# Lab notebook: nanobody replacements against a HEAT repeat domain-containing protein

Target, a HEAT repeat domain-containing protein: MNKTDSMAFLRAQQPLPDDDQLSQDLIDAYDVARRLFVADPDRAALSLFLRSFGTGDGWGVYPLVEDVFHACDRSDTVAAIREALEDPTLPDGSRYWVTQLAAAFPDSTLREGLARSLRSAHPDVREAAEMALEMLDRHATR

Binder, the starting nanobody: DVQLQESGGGLVQAGGSLRLSCAASGSISSFLIVGWWRQAPGKEREFVARIFGGTDTRLADSVKGRFTISIDSAENTLALQMNRLKPEDTAVYYCFAWGLGSYWGQGTQVTVSS

Backbone model:
């Protein structure tokens, strides 16, 4: 799969089905797209990845998506995470993983989006938001 | 820092069995995600099996009914029981764990001869 096909695939998976509805072919194609953008970074893919997470862990693939964000400029990553966190239409599964990513990229501009995650109905999202704010506070005192 | 060590790989005839183990320097049950990935020569690393939240198991379609993933609390290991092995199961098998970061083992070779 080339970059154009991978972008089209990601656009069709906003989000992916929940873990119990995934197929092997679907998660394999998603992981191919992930590995492509790790090797050939493109900031245009960041917003697509942030809205791609269904409920669950993507059979273990969703944590590996962090590598896509490490491969891009930090400023692009932070801007994309902020926009996703502040998006009121962000899927619930996506909010969990975007909140987890926010902990890996602490930045004061993420506070408003993390406050939204703190108000989530889902305890796991609230816990992830508490962690991300703790990491942000530690970073700010550097 | 978490270290993961695989063991139990080797050469086996088609139809045979192997049991892989992954030892962690910390408690294996403390990770949110633990699992196994594999990489055949000239191919990309691919999903084999994982446990999410200690209880939610998923296996790749190509291994369902043949492989079993489990945590052995007494040994503090993640295990992969591999039965009815096929030549296409030949790969380096990697232990994976996630919780405040991703951790990979060094890999163990499994070779299935016809």

Every gain, loss or absence of change reported here is a computed estimate, as are the structures; none was measured. Residues are counted sequentially along each chain as shown.

## Trial 1: Ile33→Gln/Arg50→His

The starting nanobody served as the first incumbent, the best design so far. Two binder residues were replaced together. Ile33, in CDR1, rested against the target's Asp57 and Pro63. Arg50, in CDR2, formed salt bridges with the target's Asp19 and Asp57 and also lay against Asp57 and Trp59.

For the Ile33→Gln/Arg50→His variant, the predicted strength of binding shrank greatly, and the incumbent stayed. The model could not place this variant reliably on the target, so no new contacts can be read. A likely reason is that the pair put a polar side chain where a greasy one had been and weakened a positive charge facing two acids. The trial cannot divide the blame between them.

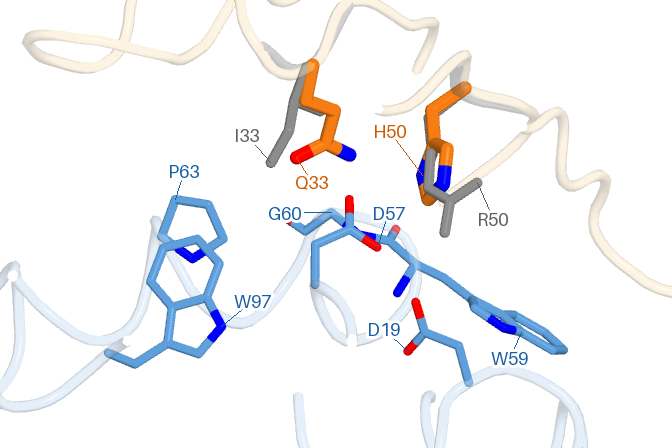
Close-up of Ile33→Gln and Arg50→His laid onto the earlier design's pose, with old side chains in gray, new ones in orange and target residues, including Asp19, Asp57, Trp59 and Pro63, in blue. Dashes in these pictures mark polar contacts in a single prediction; the text follows the consensus of the predictions, so the two can differ.

## Trial 2: Ile33→Ser

Here Ile33 was replaced alone. In the incumbent it still sat in CDR1 against the target's Asp57 and Pro63.

The Ile33→Ser form of the binder was predicted to grip the target far less tightly, so it was not carried forward. Again no trustworthy placement emerged from which to read contacts. Serine is smaller and more polar than isoleucine, and probably gave up the hydrophobic contact with Pro63.

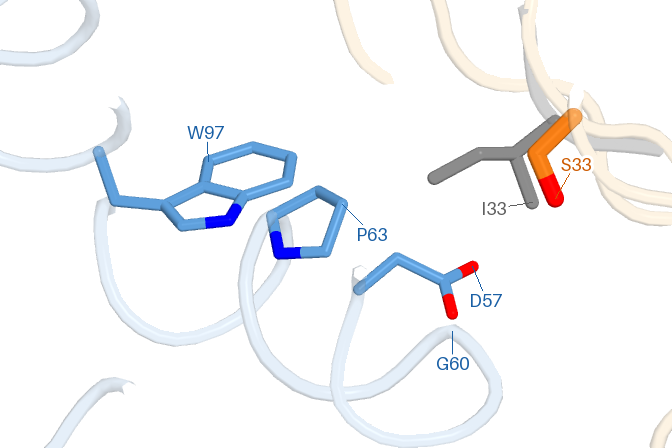
Close-up of Ile33→Ser laid onto the earlier design's pose, with the target's Asp57, Gly60, Pro63 and Trp97.

## Trial 3: Gly53→Arg

Gly53 lies in CDR2. Having no side chain beyond a hydrogen, it made no steady contact with the target in the incumbent.

As far as binding the target goes, Gly53→Arg was predicted to be beneficial, by a plain margin, and it became the new incumbent. The modelled Arg53 formed a salt bridge with the target's Asp124. The likely reason is simple charge pairing: a long, positive side chain now met an acid that had been left without a partner at this position.

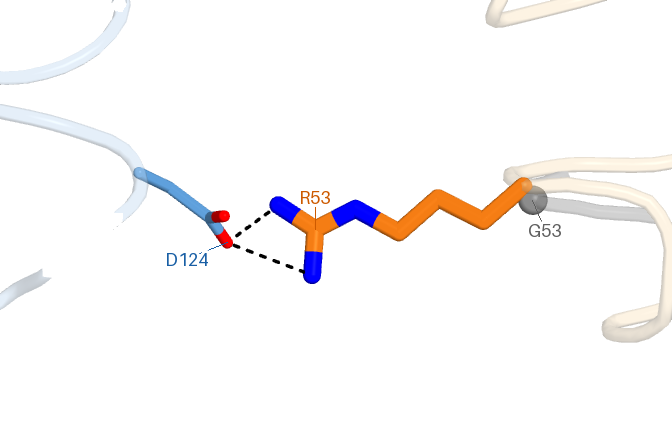
Close-up of Gly53→Arg in the binder, with the target's Asp124.

## Trial 4: Arg50→Lys

This replacement returned to Arg50 in CDR2, this time by itself. In the incumbent, Arg50 bridged the target's Asp19 and Asp57 and lay along Asp57 and Trp59.

With Arg50→Lys applied, binding to the target was presumably much reduced, and the incumbent stayed. The variant had no dependable modelled placement, so its contacts are unknown. Lysine keeps the positive charge, so charge alone appears not to be enough here. Arginine's broader, flat head group may suit a site that combines two acids with the ring of Trp59.

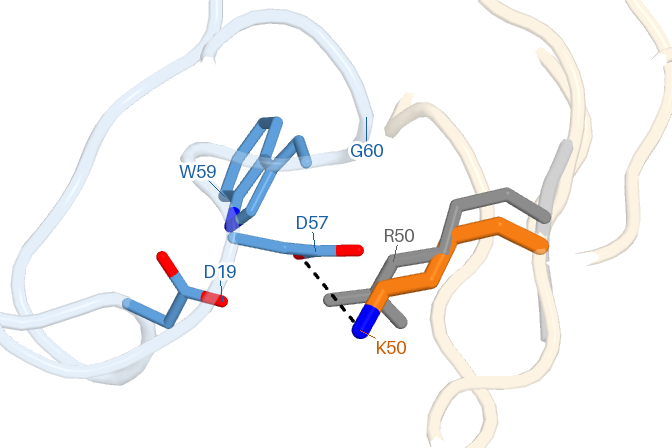
Close-up of Arg50→Lys in the binder, with the target's Asp19, Asp57, Trp59 and Gly60.

## Trial 5: Phe52→Lys

Phe52, also in CDR2, rested against the target's Gly56 and Asp57.

Swapped into the incumbent, the Phe52→Lys change was predicted to impair binding to the target severely, and it was dropped. Lys52 kept only a faint touch on Gly56 and Asp57. Elsewhere, the binder's Leu32 reached Tyr96, Ile33 reached Trp97 and Phe96 reached Pro63, while Arg50 lost its contact with Trp59 and the binder's Asp56 no longer sat close to the like-charged Asp19. The new contacts evidently did not compensate. Losing the broad aromatic surface probably cost more than a positive charge near Asp57 could return.

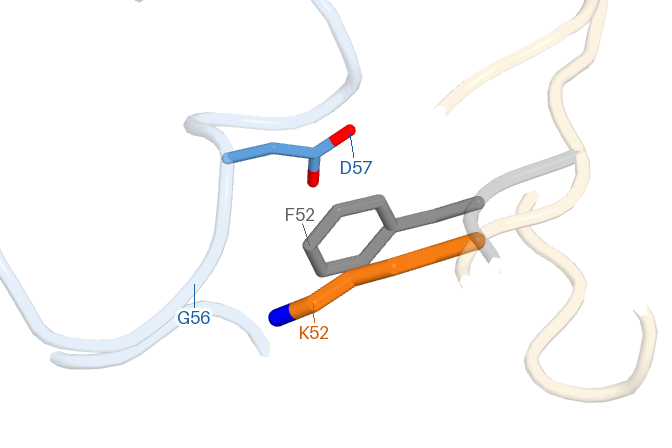
Close-up of Phe52→Lys in the binder, with the target's Gly56 and Asp57.

## Trial 6: Ile33→Val/Leu100→Val

Two hydrophobic residues were trimmed together. Ile33 in CDR1 now touched the target's Asp57, Gly60 and Pro63, and Leu100 in CDR3 lay against Met131.

For the Ile33→Val/Leu100→Val variant, the predicted strength of binding shrank, plainly but not drastically, and the incumbent stayed. Val33 held on to Asp57 and Pro63 but not Gly60, while Val100 met Ala103 instead of Met131. Phe52 gained contact with Trp97, and Trp98 a hydrogen bond to Glu66, but the binder's Asp61 lost its backbone hydrogen bond to Gln24. Both replacements remove bulk, so poorer filling of the interface is a reasonable inference, though the share of each is unresolved.

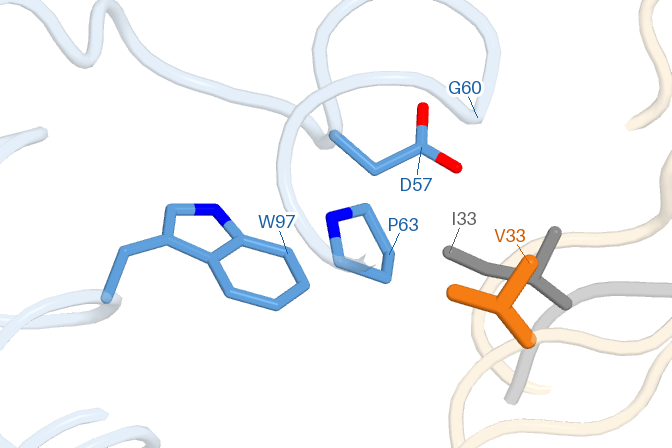
Close-up of Ile33→Val in the binder, with the target's Asp57, Gly60, Pro63 and Trp97.

## Trial 7: Phe52→Arg/Arg53→Gly

Neighbouring CDR2 residues changed together. Phe52 lay on the target's Gly56 and Asp57; Arg53 held the salt bridge with Asp124.

The Phe52→Arg/Arg53→Gly form of the binder was predicted to grip the target less tightly, by a plain margin, and it was not kept. Arg52 still covered Gly56 and Asp57, but Gly53 made no steady contact, and the like-charge proximity of the binder's Asp56 to Asp19 disappeared. The missing salt bridge with Asp124 is a plausible contributor. Because the aromatic ring at 52 went at the same time, the loss cannot be pinned on either change.

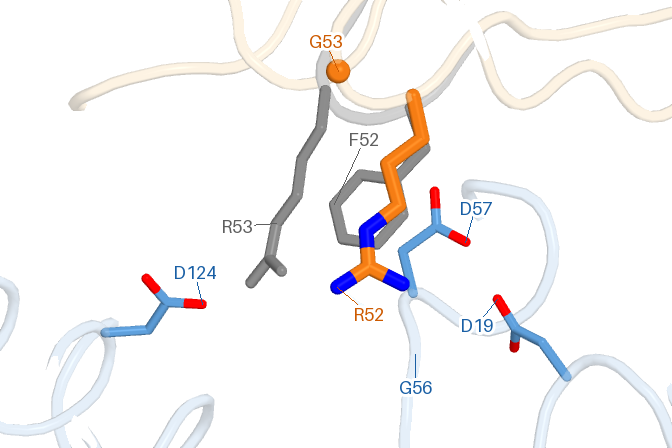
Close-up of Phe52→Arg and Arg53→Gly in the binder, with the target's Asp19, Gly56, Asp57 and Asp124.

## Trial 8: Arg58→Glu/Trp98→Leu

Arg58, in CDR2, lay against the target's Trp59. Trp98, in CDR3, covered Pro63, Trp97 and Gln100.

As far as binding the target goes, Arg58→Glu/Trp98→Leu was predicted to be strongly detrimental, and the incumbent stayed. No reliable placement was obtained, so the new contacts cannot be described. One replacement reversed a charge and the other exchanged a large aromatic for a smaller, non-aromatic side chain. Either could plausibly hurt, and the trial does not separate them.

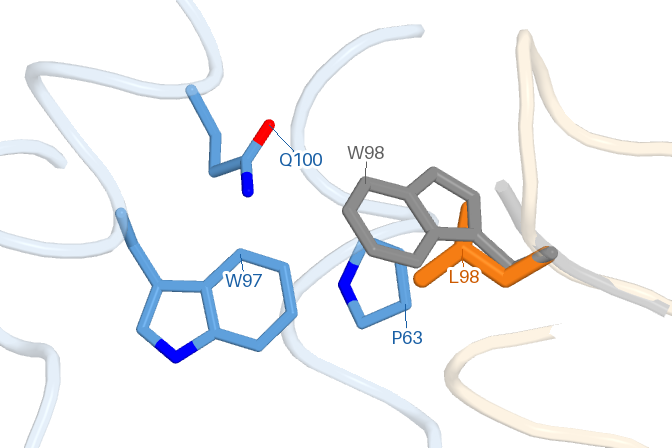
Close-up of Trp98→Leu laid onto the earlier design's pose, with the target's Pro63, Trp97 and Gln100.

## Trial 9: Arg50→Glu

Arg50 was replaced alone once more. It still paired with the target's Asp19 and Asp57 and lay over Asp57 and Trp59.

With Arg50→Glu applied, binding to the target was presumably much reduced, and the incumbent was retained. The model gave no placement firm enough to list contacts. The probable reason is electrostatic: glutamate is negative, and would face two acidic residues where attraction had been.

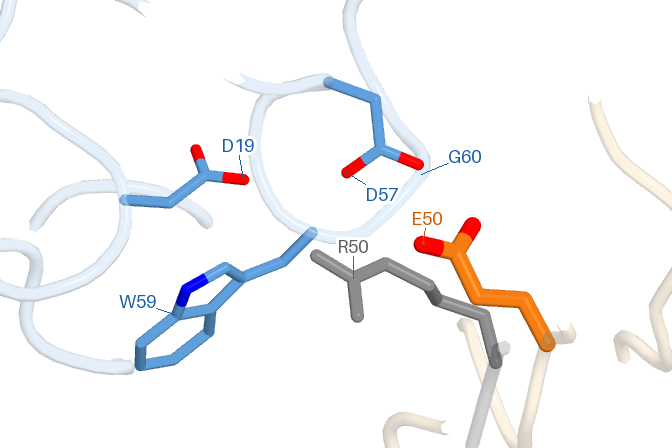
Close-up of Arg50→Glu in the binder, with the target's Asp19, Asp57, Trp59 and Gly60.

## Trial 10: Ile33→Val/Arg50→Pro

Ile33, touching the target's Asp57, Gly60 and Pro63, was replaced together with Arg50, which bridged Asp19 and Asp57 and lay on Asp57 and Trp59.

Swapped into the incumbent, the Ile33→Val/Arg50→Pro change was not predicted to alter binding to the target appreciably. With no clear gain, it was not carried forward. Val33 kept Asp57 and Pro63, and Pro50 lay against Trp59 and Gly60 without any salt bridge. The binder's Leu32 now met Tyr96, Trp97 and Gln100, and Asp56 no longer sat close to Asp19. These hydrophobic gains may have offset the lost charge pairing, but the contacts do not fully explain so even a result.

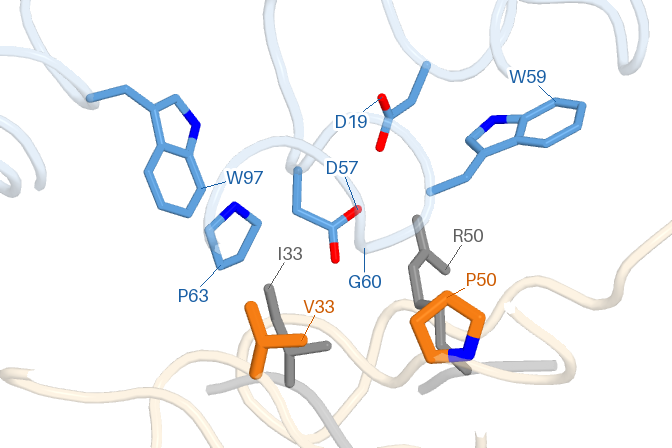
Close-up of Ile33→Val and Arg50→Pro in the binder, with target residues including Asp19, Asp57, Trp59 and Pro63.

## Trial 11: Phe52→Ala/Arg53→Asn

The same CDR2 pair was revisited: Phe52, resting on the target's Gly56 and Asp57, and Arg53, paired with Asp124.

For the Phe52→Ala/Arg53→Asn variant, the predicted strength of binding shrank greatly, and the incumbent stayed. Ala52 kept only a marginal touch on Asp57, and Asn53 had no steady partner. The binder's Trp37 gained contact with Asp31, while Asp56 lost its closeness to Asp19. Together the replacements removed an aromatic surface and a positive charge, which probably explains the drop without showing which mattered more.

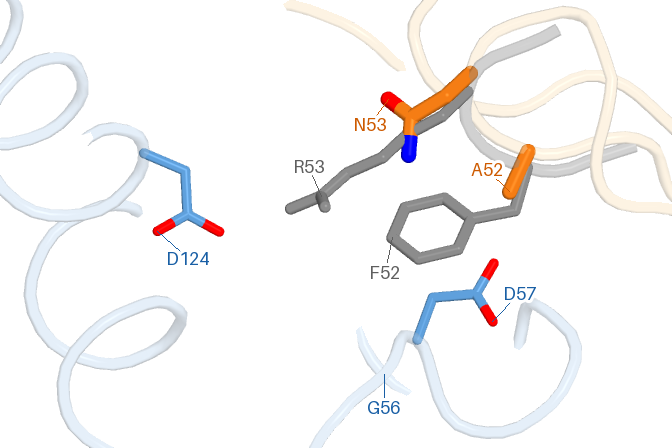
Close-up of Phe52→Ala and Arg53→Asn in the binder, with the target's Gly56, Asp57 and Asp124.

## Trial 12: Arg58→Tyr

Arg58 was changed alone. In the incumbent this CDR2 residue lay against the target's Trp59.

The Arg58→Tyr form of the binder was predicted to grip the target far less tightly, and it was set aside. Its placement was too uncertain for contacts to be read. Tyrosine could in principle meet a tryptophan well, so the loss of positive charge is the likelier cause, although no charged partner was seen for Arg58.

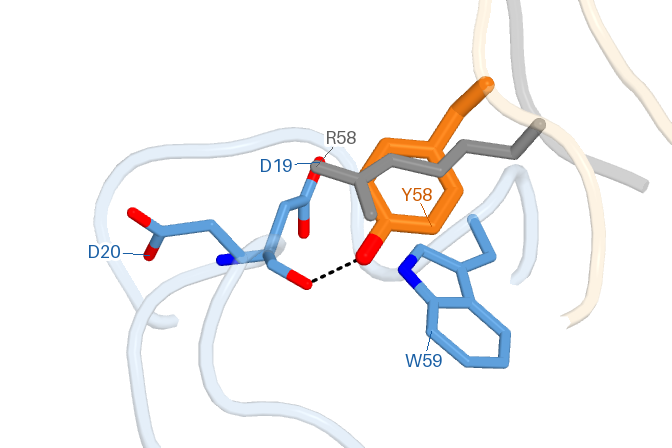
Close-up of Arg58→Tyr in the binder, with the target's Asp19, Asp20 and Trp59.

## Trial 13: Arg58→Lys/Trp98→Tyr

Arg58 lay on the target's Trp59, and Trp98 in CDR3 covered Pro63, Trp97 and Gln100. Both were replaced.

As far as binding the target goes, Arg58→Lys/Trp98→Tyr was predicted to be beneficial, by a plain margin, and it became the new incumbent. Lys58 kept the contact with Trp59. Tyr98 kept Pro63 and Trp97 but gave up Gln100, and the binder's Arg53 now also lay against Asp124. The pair preserved a positive charge at 58 and an aromatic ring at 98, which may be why the interface held. Why it improved is less clear, and the credit is shared.

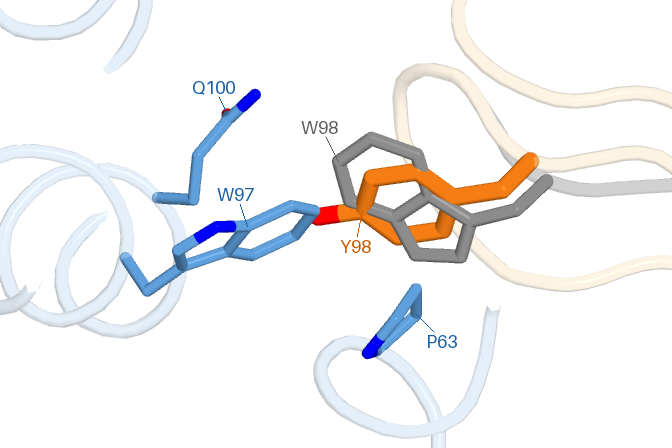
Close-up of Trp98→Tyr in the binder, with the target's Pro63, Trp97 and Gln100.

## Trial 14: Leu32→Asp/Arg50→His

Leu32, in CDR1, rested on the target's Tyr96. Arg50 kept its salt bridges with Asp19 and Asp57 and its contacts with Asp57 and Trp59.

With Leu32→Asp/Arg50→His applied, binding to the target was presumably much reduced, and the incumbent stayed. No dependable placement was found. The pair exchanged a hydrophobic side chain for an acid and weakened the positive charge at 50, a poor match for a site already rich in acids. The two effects remain entangled.

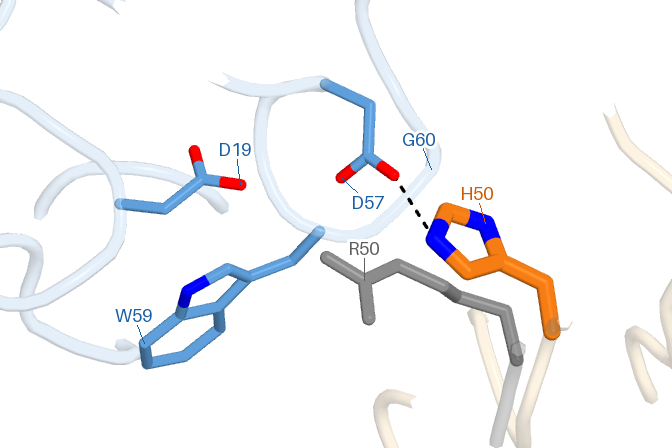
Close-up of Arg50→His in the binder, with the target's Asp19, Asp57, Trp59 and Gly60.

## Trial 15: Arg53→Lys/Gly99→Phe

Arg53 both paired with and lay against the target's Asp124. Gly99, in CDR3, had no steady contact with the target.

Swapped into the incumbent, the Arg53→Lys/Gly99→Phe change was predicted to boost binding to the target, by a plain margin, and it became the new incumbent. Lys53 retained the salt bridge with Asp124, and Phe99 came to rest on Met131. The added hydrophobic contact is a likely source of the gain, though the two replacements were never tested apart.

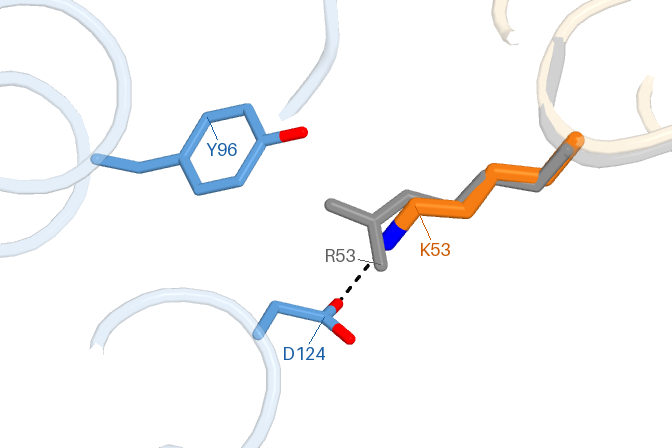
Close-up of Arg53→Lys in the binder, with the target's Tyr96 and Asp124.

## Trial 16: Ile33→Phe/Tyr98→Phe

Ile33 touched the target's Asp57 and Pro63, and Tyr98 touched Pro63 and Trp97. Both became phenylalanine.

For the Ile33→Phe/Tyr98→Phe variant, the predicted strength of binding shrank greatly, and the incumbent stayed. Phe33 met Gly60 and Pro63; Phe98 met Pro63, Trp97 and Gln100. The binder's Leu32 gained Trp97, Phe96 gained Pro63 and Leu100 gained Met135. Against that, Arg50 lost Trp59, and Asp61 lost both its backbone hydrogen bond to Gln24 and its packing there. The bulkier residue at 33 may have disturbed its surroundings, but the contacts do not settle the matter.

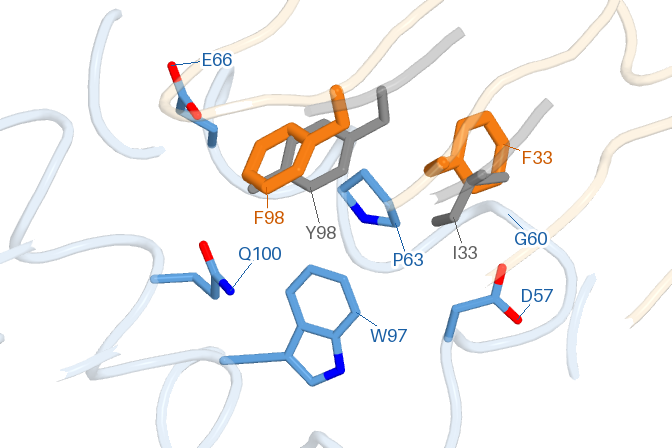
Close-up of Ile33→Phe and Tyr98→Phe in the binder, with target residues including Asp57, Pro63, Trp97 and Gln100.

## Trial 17: Phe52→Asn

Phe52 was replaced alone, from its place against the target's Gly56 and Asp57.

The Phe52→Asn form of the binder was predicted to grip the target far less tightly, and it was not carried forward. Asn52 made a hydrogen bond to Asp57 and stayed in contact with it, but Gly56 was lost, as was the closeness of the binder's Asp56 to Asp19. One polar bond probably could not replace the surface an aromatic ring had covered.

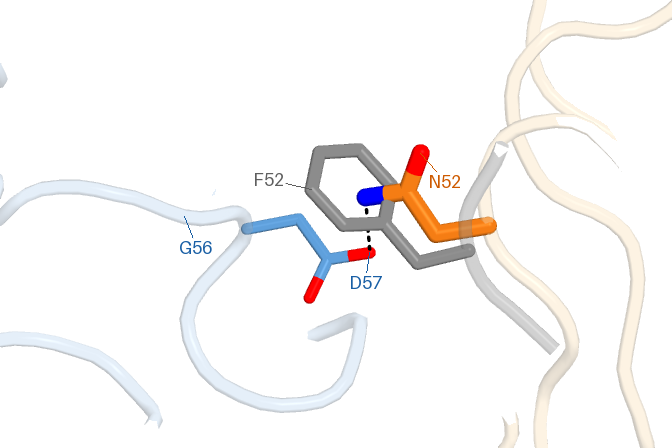
Close-up of Phe52→Asn in the binder, with the target's Gly56 and Asp57.

## Trial 18: Phe52→Trp

The same residue, with the same contacts on the target's Gly56 and Asp57, was exchanged for a larger aromatic.

As far as binding the target goes, Phe52→Trp was predicted to be neutral, and the incumbent stayed. Trp52 kept Gly56 and Asp57 and added Tyr96 and Trp97. The binder's Trp37 gained Val61, while Leu32 lost Tyr96. Keeping an aromatic probably preserved the fit, and the lost Leu32 contact may have offset some of what the larger ring gained.

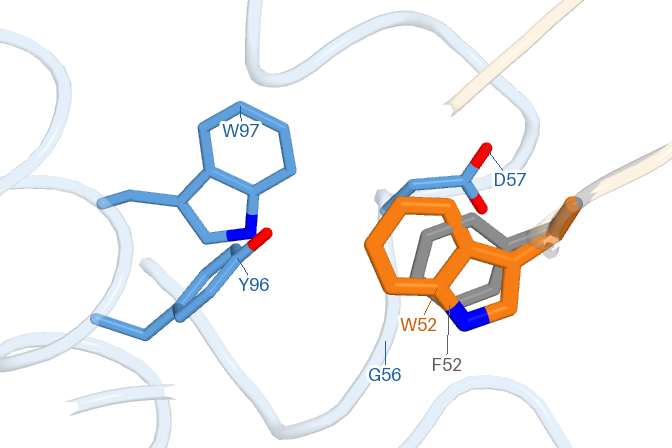
Close-up of Phe52→Trp in the binder, with the target's Gly56, Asp57, Tyr96 and Trp97.

## The best design

The overall best was the incumbent from trial 15, predicted to bind far better than the starting nanobody. It differs by Gly53→Lys, Arg58→Lys, Trp98→Tyr and Gly99→Phe.

Final binder: DVQLQESGGGLVQAGGSLRLSCAASGSISSFLIVGWWRQAPGKEREFVARIFKGTDTKLADSVKGRFTISIDSAENTLALQMNRLKPEDTAVYYCFAYFLGSYWGQGTQVTVSS

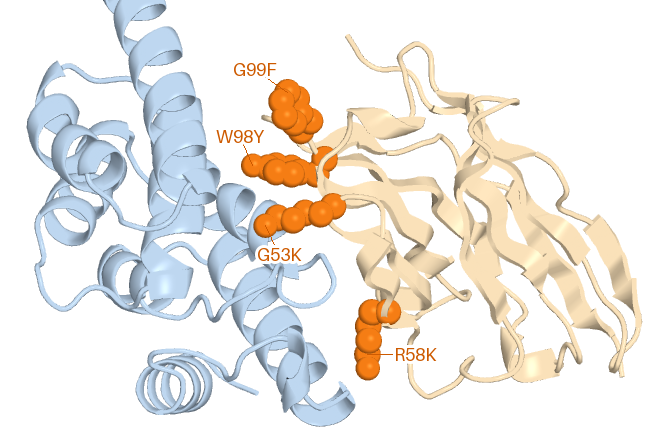
The whole final complex, with the target in pale blue, the binder in pale orange and the side chains that differ from the start as orange spheres.

## What this target wants from a binder

The predictions favor positive charge in CDR2, facing the target's acids. Position 50 is best left as arginine, near Asp19 and Asp57: lysine and glutamate each cost a great deal alone, and histidine appeared only in pairs that did badly. Proline, paired with Ile33→Val, was an unexplained exception. Position 53 favors arginine or lysine to reach Asp124, with the support for lysine coming from a paired trial. Position 58, beside Trp59, favors a positive residue; tyrosine was costly alone, and glutamate was costly in a pair.

Position 52 favors a large aromatic against Gly56 and Asp57. Phenylalanine and tryptophan were predicted to be equivalent, whereas lysine and asparagine were poor substitutes.

Position 33 favors a compact hydrophobic residue near Pro63. Serine was costly alone; valine was tolerated in one pair but not in another, and phenylalanine fared badly alongside a second change. In CDR3, tyrosine at 98 and phenylalanine at 99 belong to the best design, covering Pro63, Trp97 and Met131, although both arrived in pairs.

What the predictions advise against is negative charge at position 50, small or polar side chains at 33 and 52, and trading away a contact in the hope that a new one elsewhere will pay for it. Other contacts, such as Glu44 with the target's Arg35 and Phe47 with Trp59, were never varied, so their importance remains open.